# Fitting a nanobody to a DUF882 domain

The surface covered by this nanobody runs across strands, helices and loops, mixing hydrophobic side chains with acidic and basic ones. It belongs to a DUF882 domain-containing protein from a Candidatus Aminicenantes bacterium.

Target sequence: MINDIKVSRNFKLYELESPDTHEVKIDKRMLSIIQTIRDYFQKPVIITSGYRTKEHNRAVGGVDNSYHTQGKAVDFFIKGIKPKELLRVSEYCGATGLGFYRGRHFIHIDIGKRRSWVKG

Starting nanobody: QVQLVESGGGLVQAGGSLRLSCAASGRTLSTYSVGWFRQAQGKEREFVATIIGGSGNTYYTNSVKGRFTISRDDATNTVYLQMNSLKPEDTAIYYCAAIEGYGSGRYRAVLYYLYWGQGTQVTVSS

Structure prediction before any mutation:
């Protein structure tokens, strides 16, 4: 299995790969943030999108220069934890970009400019 | 919300073939990652195959590579699992599972998926 390598206590590299190519980029700060979120909740963090190649990002409707294409963003959920709580804890743990998408079960976090949004 | 209904299970002799169907309603599956899992009596639910939303890339557990094929028909909003060269150890309840998203390497994990079908029994006799 490609990228079957632990990169932190609870995360393996393949959880963060772009699914089209298995390429992966992950900023150390972003990985530290997501591991800290995992430690806080003591529940599995289910990554729904990590690194995206430019091609994959375009295919899924991502914006040009998305932090996902730089390994600086993660979309995720935790079963049983409401999006508002995920956002609050993510900001506490160091995330600076915080997004919520109405009708979906996951949130977006990144380490770019400090901002937050609700879309949909 | 997405609702999933599996069909196509049954009793088949070793060496035979079956095609399982996972029909979806509520949302189109083209942007969903869809996986097949199976659970033999007394065992945990295990990954069989997945097709990734958007890209359509497919992945299989080692024991089914070359024998099983996952595919998606967008016109009928259905995902299929073609199972050839069936063996008694393939006997299990087969579950279809889905999550909106374009995948991470966690597609092998039961916890990755939010929506599940009811399961369809496959029994392979010797």
């Amino acid at each position: 299995m490609i990228n079957d390598i632990k990169v932190s206590r609870n995360f393996k590299l393949y959880e963060l790969e772009s699914p089209d190519t298995h390429e992966v980029k992950i900023d150390k700060r972003m990985l530290s943030i997501i591991q800290t979120i995992r430690d806080y909740f003591q529940k599995p963090v289910i990554i729904t999108s990590g690194y995206r190649t430019k091609e994959h990002n375009r295919a899924v409707g991502g914006v040009d220069n998305s932090y996902h294409t730089q390994g600086k963003a993660v979309d995720f959920f935790i079963k049983g934890i409401k999006p508002k709580e995920l956002l609050r804890v993510s900001e506490y743990c160091g995330a600076t970009g915080l997004g919520f998408y109405r009708g979906r079960h996951f949130i977006h976090i990144d380490i770019g400019k400090r901002r937050s949004w609700v879309k949909g | 919300q997405v609702q999933l209904v599996e069909s196509g299970g049954g009793l088949v002799q070793a060496g035979g073939s079956l095609r399982l169907s996972c029909a979806a309603s509520g949302r189109t599956l083209s942007t969903y990652s869809v996986g097949w899992f199976r659970q033999a009596q007394g065992k945990e639910r295990e990954f069989v195959a997945t097709i990734i939303g958007g890209s359509g890339n497919t992945y299989y557990t080692n024991s089914v590579k070359g024998r099983f094929t996952i595919s998606r028909d967008d016109a009928t909003n259905t995902v299929y699992l073609q199972m050839n060269s069936l063996k008694p150890e393939d006997t299990a309840i087969y579950y279809c599972a889905a999550i909106e998203g374009y995948g991470s390497g966690r597609y092998r994990a039961v916890l990755y998926y939010l929506y599940w079908g009811q399961g369809t029994q496959v029994t392979v006799s010797s």

All structures here are computer models, and every effect on binding is predicted from them, not measured. Residues are numbered sequentially along each chain, not by an antibody scheme. Each mutant is made from the running best, initially the starting nanobody, and compared with it.

## 1. p.Gly103Leu

Binder Gly103, in CDR3, grazes target Glu17, Pro19, Thr48 and Ser49. True or false: p.Gly103Leu is expected to favor binding.

Prediction: False; it would disfavor binding. The mutant cannot be placed reliably on the target, perhaps because leucine lacks room. The edit is dropped.

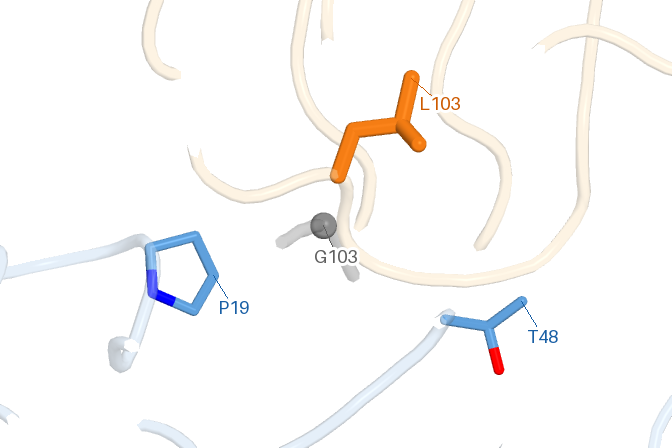
The p.Gly103Leu edit near target Pro19 and Thr48, with the old side chain gray, the new one orange and target residues blue. Throughout, dashed lines are the polar contacts of just the one model drawn; the text counts only contacts that most of the models share.

## 2. p.Ile99Val

Binder Ile99, in CDR3, rests against target Phe77. Is the modelled interaction likely to be reinforced by p.Ile99Val?

Prediction: Yes, likely reinforced. Valine keeps that contact, and the backbone of binder Tyr113 gains a hydrogen bond to target Lys79. The smaller side chain may let the loop settle better. Val99 is carried forward.

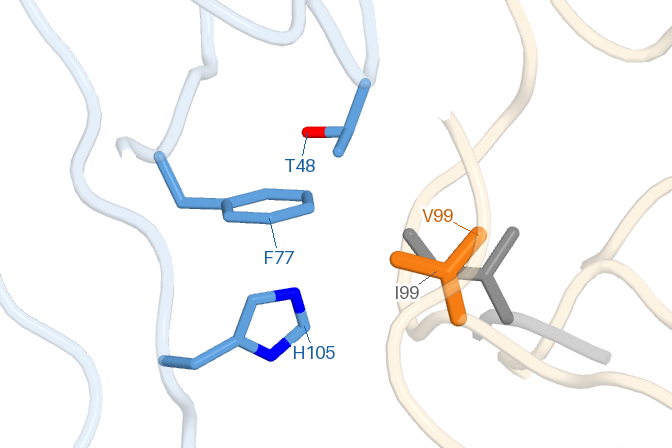
The p.Ile99Val edit near target Thr48, Phe77 and His105.

## 3. p.Gly103Met

Binder Gly103 now shares a backbone-to-backbone hydrogen bond with target Thr48. Can you tell whether p.Gly103Met improves or worsens predicted binding?

Prediction: It worsens it. Methionine only brushes Thr48, binder Tyr102 loses its backbone bond to target His56, and binder Ser104 loses its hold on target Ile47. Added bulk probably displaces the loop. Glycine stays.

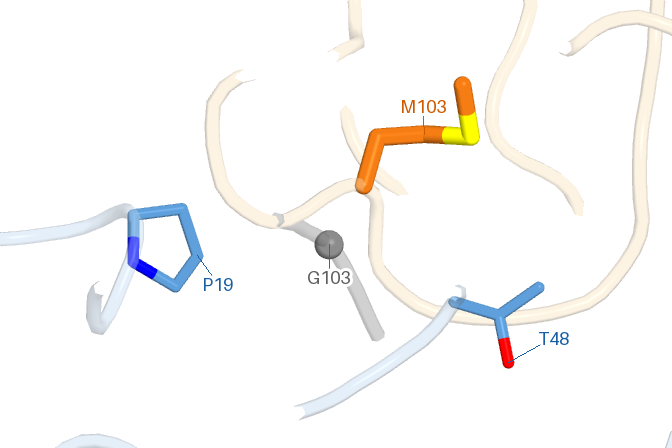
The p.Gly103Met edit near target Pro19 and Thr48.

## 4. p.Val110Glu

Binder Val110, in CDR3, hardly reaches target Lys79. True or false: p.Val110Glu is expected to favor binding.

Prediction: False; binding would be essentially unaffected. Glutamate is just as peripheral and forms no salt bridge with the lysine, which may explain why its charge adds nothing. Valine stays.

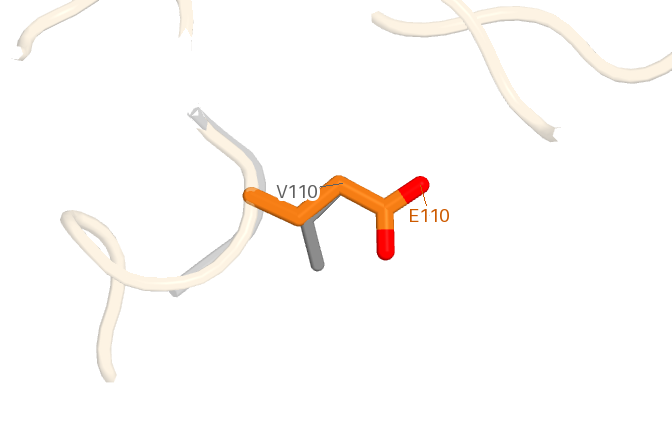
The p.Val110Glu edit, with no target residue close enough to draw.

## 5. p.Leu111Glu

Binder Leu111, in CDR3, lies against target Pro44, Ile46 and Lys79, and its backbone hydrogen-bonds to that lysine. Is the modelled interaction likely to be reinforced by p.Leu111Glu?

Prediction: No, likely left as is. The packing goes but the backbone bond survives. That bond, perhaps helped by attraction to the lysine, may cushion the loss. The edit is not kept.

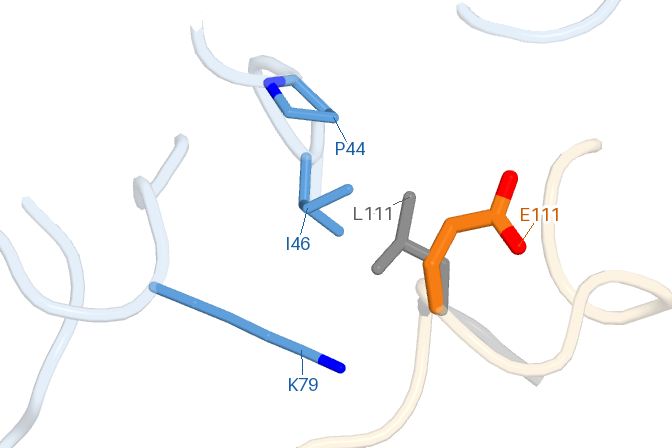
The p.Leu111Glu edit near target Pro44, Ile46 and Lys79.

## 6. p.Ser104Asp

Binder Ser104, in CDR3, touches target Ile47 and hydrogen-bonds to its backbone. Does p.Ser104Asp improve or worsen predicted binding?

Prediction: It worsens it greatly. No dependable complex emerges. Aspartate lacks serine's hydroxyl donor, and its charge may be repelled by nearby target Glu15 and Glu17. Serine stays.

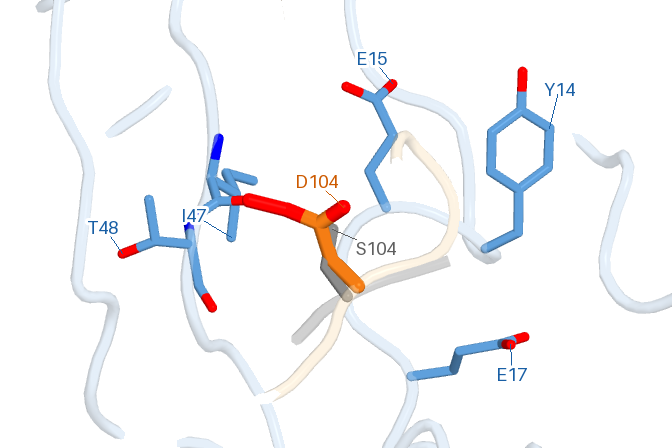
The p.Ser104Asp edit near target Tyr14, Glu15, Glu17, Ile47 and Thr48.

## 7. p.Tyr59Leu

Binder Tyr59, in CDR2, hydrogen-bonds to the backbone of target Pro19. True or false: p.Tyr59Leu is expected to favor binding.

Prediction: False; it would strongly disfavor binding. The mutant's position on the target is uncertain. Leucine is shorter and its side chain cannot donate a hydrogen bond, a plausible cause. Tyrosine stays.

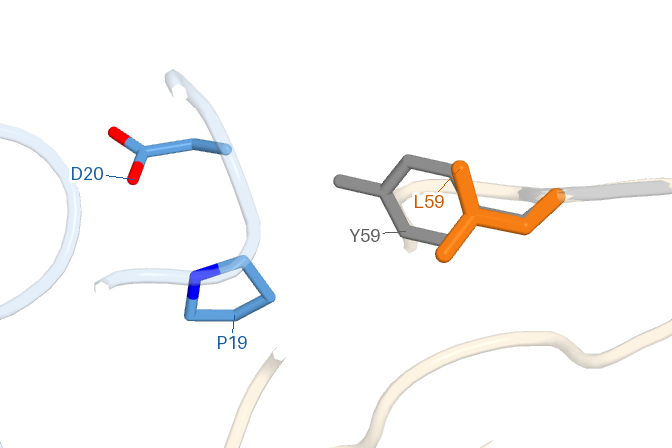
The p.Tyr59Leu mutant laid onto the earlier design's pose, near target Pro19 and Asp20.

## 8. p.Tyr59Arg and p.Val99Thr

Binder Tyr59 bonds to the backbone of target Pro19, while binder Val99 sits against target Phe77. Is the modelled interaction likely to be reinforced by p.Tyr59Arg with p.Val99Thr?

Prediction: No, likely left about the same. Arginine keeps the Pro19 hydrogen bond and adds one to target His22. Threonine scarcely meets Phe77, and binder Leu111 and Tyr113 lose their backbone bonds to target Lys79. Gains and losses may cancel, though neither edit is tested alone. Neither is kept.

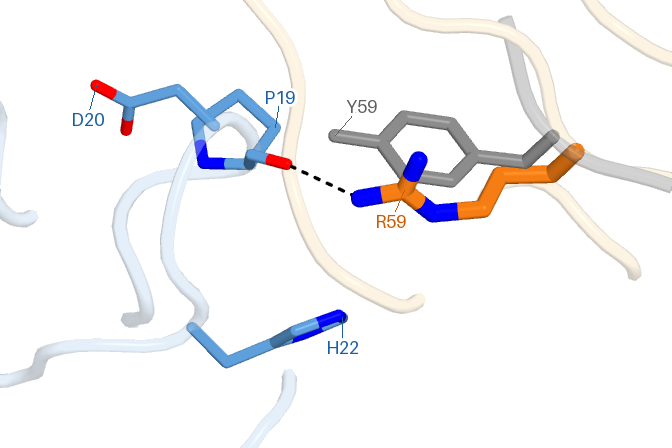
The p.Tyr59Arg edit near target Pro19, Asp20 and His22.

## 9. p.Glu100Tyr

Binder Glu100, in CDR3, presses against target Arg104 and Phe106 and forms a salt bridge with the arginine. Can you tell whether p.Glu100Tyr improves or worsens predicted binding?

Prediction: It worsens it. Tyrosine keeps the packing and hydrogen-bonds to Arg104, but a neutral side chain seems a poor substitute for the opposite charge. Glutamate stays.

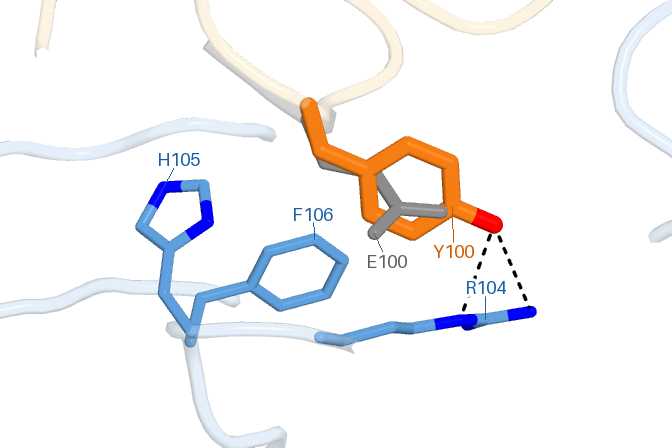
The p.Glu100Tyr edit near target Arg104, His105 and Phe106.

## 10. p.Tyr113Phe

Binder Tyr113, in CDR3, hydrogen-bonds through its backbone to target Lys79. True or false: p.Tyr113Phe is expected to favor binding.

Prediction: False; it would disfavor binding. The backbone bond persists, so the contacts do not explain the cost of removing the hydroxyl. Tyrosine stays.

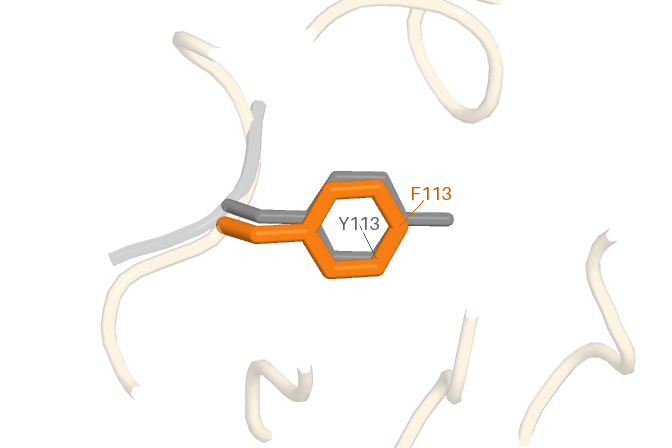
The p.Tyr113Phe edit, with no target residue close enough to draw.

## 11. p.Gly105Asp

Binder Gly105, in CDR3, makes a backbone-to-backbone hydrogen bond with target Tyr14. Is the modelled interaction likely to be reinforced by p.Gly105Asp?

Prediction: No, likely undermined. Aspartate leans on Tyr14 without that bond and sits near target Glu17, where like charges probably repel. Binder Arg106 gains contact with Tyr14, but binder Ser104 stops packing against target Ile47. Glycine stays.

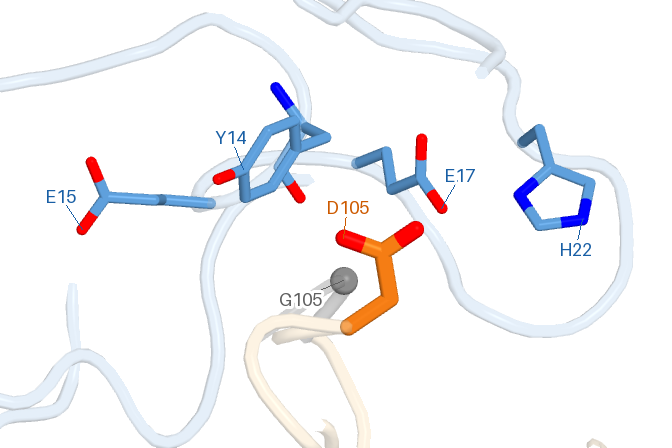
The p.Gly105Asp edit near target Tyr14, Glu15, Glu17 and His22.

## 12. p.Ser55Asp and p.Asn57Ile

In CDR2, binder Ser55 skims target His56, Ala59 and Val60, and binder Asn57 rests on target Asp20. Does p.Ser55Asp with p.Asn57Ile improve or worsen predicted binding?

Prediction: The pair improves it. Aspartate hydrogen-bonds to His56 and contacts Ala59, while isoleucine covers target Pro19 as well as Asp20. These polar and hydrophobic gains apparently outweigh binder Ser104 losing its bond and packing with target Ile47. Neither edit can be credited alone, and both are carried forward.

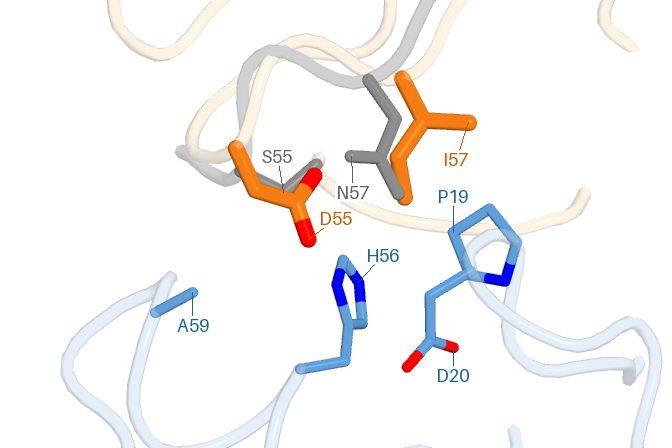
The p.Ser55Asp and p.Asn57Ile edits near target Pro19, Asp20, His56 and Ala59.

## 13. p.Ser104Trp and p.Gly105Arg

Binder Ser104 now lies against target Glu17, and binder Gly105 grazes target Tyr14, Glu15 and Ile47. True or false: p.Ser104Trp with p.Gly105Arg is expected to favor binding.

Prediction: False; the pair would strongly disfavor binding. No reliable placement is found. Two large side chains may overcrowd this stretch, though their effects cannot be separated. Both are dropped.

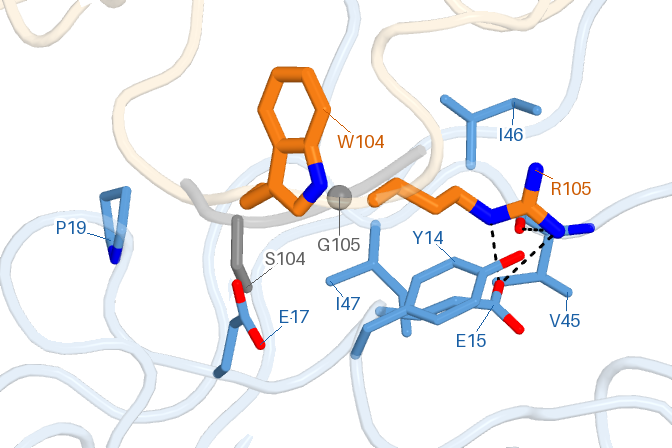
The p.Ser104Trp and p.Gly105Arg edits near target residues including Tyr14, Glu15, Glu17 and Ile47.

## 14. p.Tyr113Pro

Binder Tyr113 still bonds through its backbone to target Lys79. Is the modelled interaction likely to be reinforced by p.Tyr113Pro?

Prediction: No, likely severely undermined. The complex cannot be modelled with confidence. Proline restricts the backbone and may distort the segment that meets Lys79. The edit is dropped.

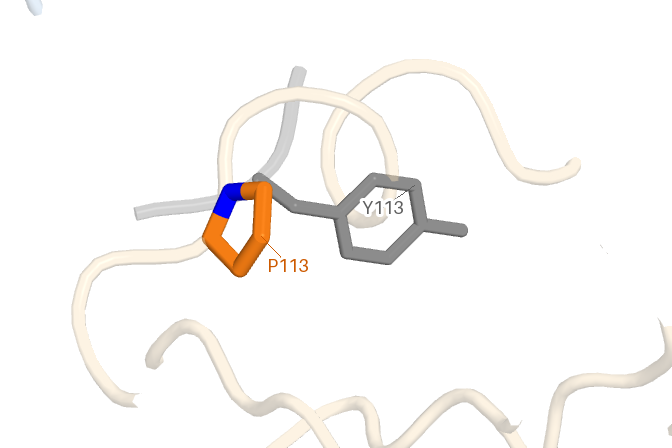
The p.Tyr113Pro edit, with no target residue close enough to draw.

## 15. p.Ser104Tyr and p.Tyr115His

Binder Ser104 contacts target Glu17, while binder Tyr115, in CDR3, lies against target His105 and hydrogen-bonds to it. Can you tell whether p.Ser104Tyr with p.Tyr115His improves or worsens predicted binding?

Prediction: The pair worsens it. The new tyrosine reaches target Tyr14, Glu17 and His22, but the new histidine makes only faint contact with His105. That loss may outweigh the added packing, although either edit could be responsible. Neither is kept.

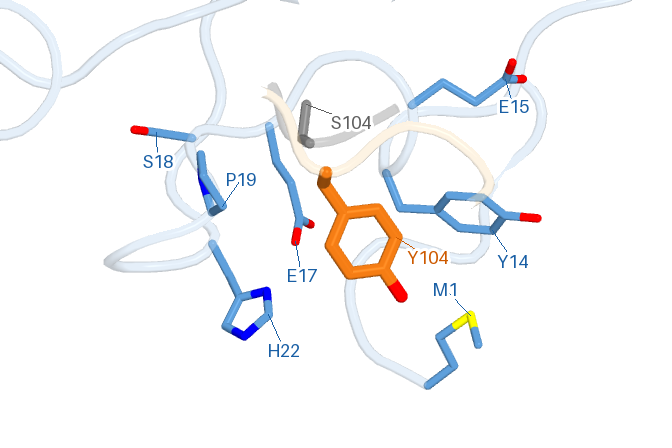
The p.Ser104Tyr edit near target residues including Tyr14, Glu17 and His22.

## 16. p.Gly103Leu

In the running best, binder Gly103 bonds backbone to backbone with target Thr48. True or false: in this setting, p.Gly103Leu is expected to favor binding.

Prediction: False; it would strongly disfavor binding. Leucine only brushes target Pro19, Ile47 and Thr48. Binder Tyr102 and Tyr115 lose their hydrogen bonds to target His56 and His105 respectively, and binder Leu114 stops packing against target Lys79. A new bond from binder Tyr112 to target Glu15 does not compensate. Bulk again seems to shift the loop, and glycine stays.

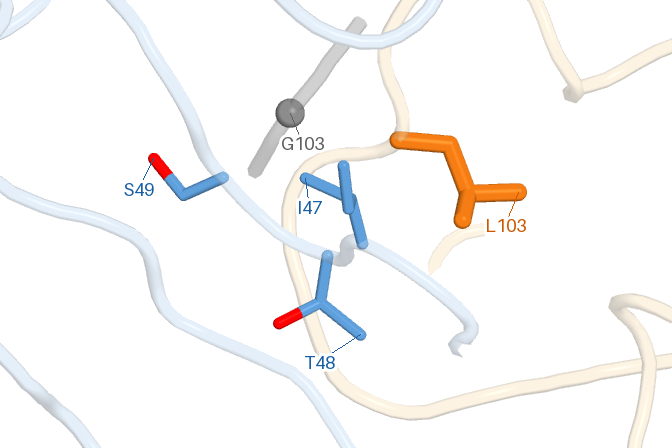
The p.Gly103Leu edit near target Ile47, Thr48 and Ser49.

## 17. p.Gly101Thr and p.Tyr115Val

Binder Gly101, in CDR3, just reaches target Thr48, and binder Tyr115 both touches and hydrogen-bonds to target His105. Is the modelled interaction likely to be reinforced by p.Gly101Thr with p.Tyr115Val?

Prediction: No, likely greatly undermined. No trustworthy arrangement emerges. Valine cannot supply tyrosine's hydrogen bond, and threonine may strain the loop, so either or both could matter. Both are dropped.

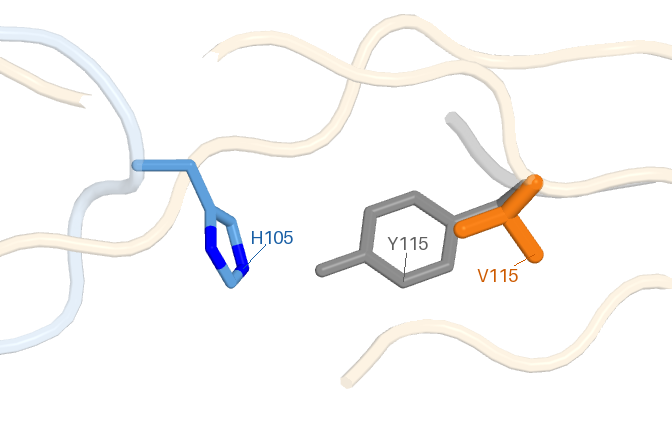
The p.Tyr115Val edit near target His105, with the mutant laid onto the earlier design's pose.

## 18. p.Leu111Tyr

Binder Leu111 rests on target Pro44, Ile46 and Lys79, with a backbone hydrogen bond to the lysine. Does p.Leu111Tyr improve or worsen predicted binding?

Prediction: It improves it. Tyrosine keeps the backbone bond and packs against Pro44 and Ile46, though no longer Lys79. Its ring may cover this hydrophobic patch better, but the contacts alone do not explain the gain. Tyr111 is carried forward.

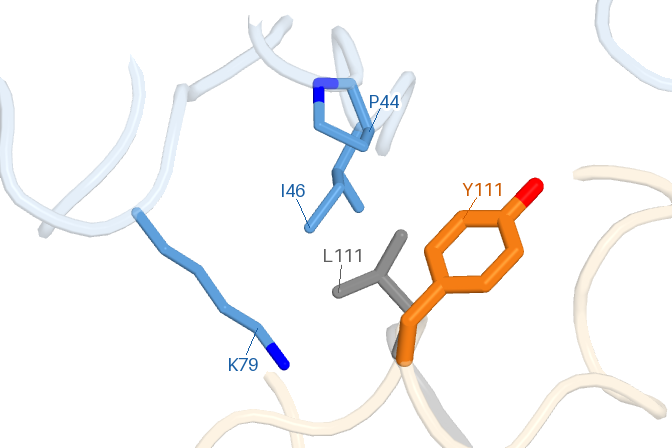
The p.Leu111Tyr edit near target Pro44, Ile46 and Lys79.

## What this target wants from a binder

The overall best is mutant 18, carrying p.Ser55Asp, p.Asn57Ile, p.Ile99Val and p.Leu111Tyr. It is predicted to bind far better than the starting nanobody, with a confidently modelled interface.

Final sequence: QVQLVESGGGLVQAGGSLRLSCAASGRTLSTYSVGWFRQAQGKEREFVATIIGGDGITYYTNSVKGRFTISRDDATNTVYLQMNSLKPEDTAIYYCAAVEGYGSGRYRAVYYYLYWGQGTQVTVSS

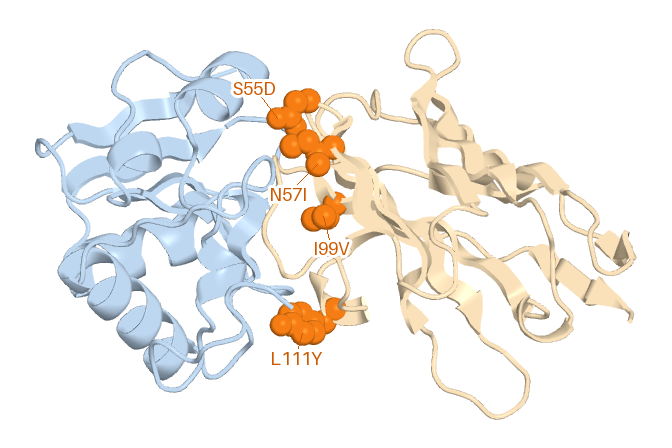
The whole final complex, with the target pale blue, the binder pale orange and side chains that differ from the start as orange spheres.

CDR3 carries most of the modelled interface. The predictions favor a compact hydrophobic valine at binder position 99 against target Phe77, an acid at 100 facing target Arg104, and tyrosine at 111 over target Pro44 and Ile46. They favor keeping binder Gly103, whose backbone pairs with target Thr48, and Tyr113, whose backbone meets target Lys79. Binder Tyr115, against target His105, also seems worth keeping, though it is only edited in pairs.

In CDR2, the predictions favor Asp55 and Ile57 together, facing target His56 and the Pro19–Asp20 stretch. Binder position 59 appears to suit a long side chain capable of hydrogen bonding, although in the final model Tyr59 simply rests against target His22.

The predictions argue against bulk at binder position 103, acids at 104 or 105 near target Glu17, large residues at both of those positions together, leucine at 59, and phenylalanine or proline at 113.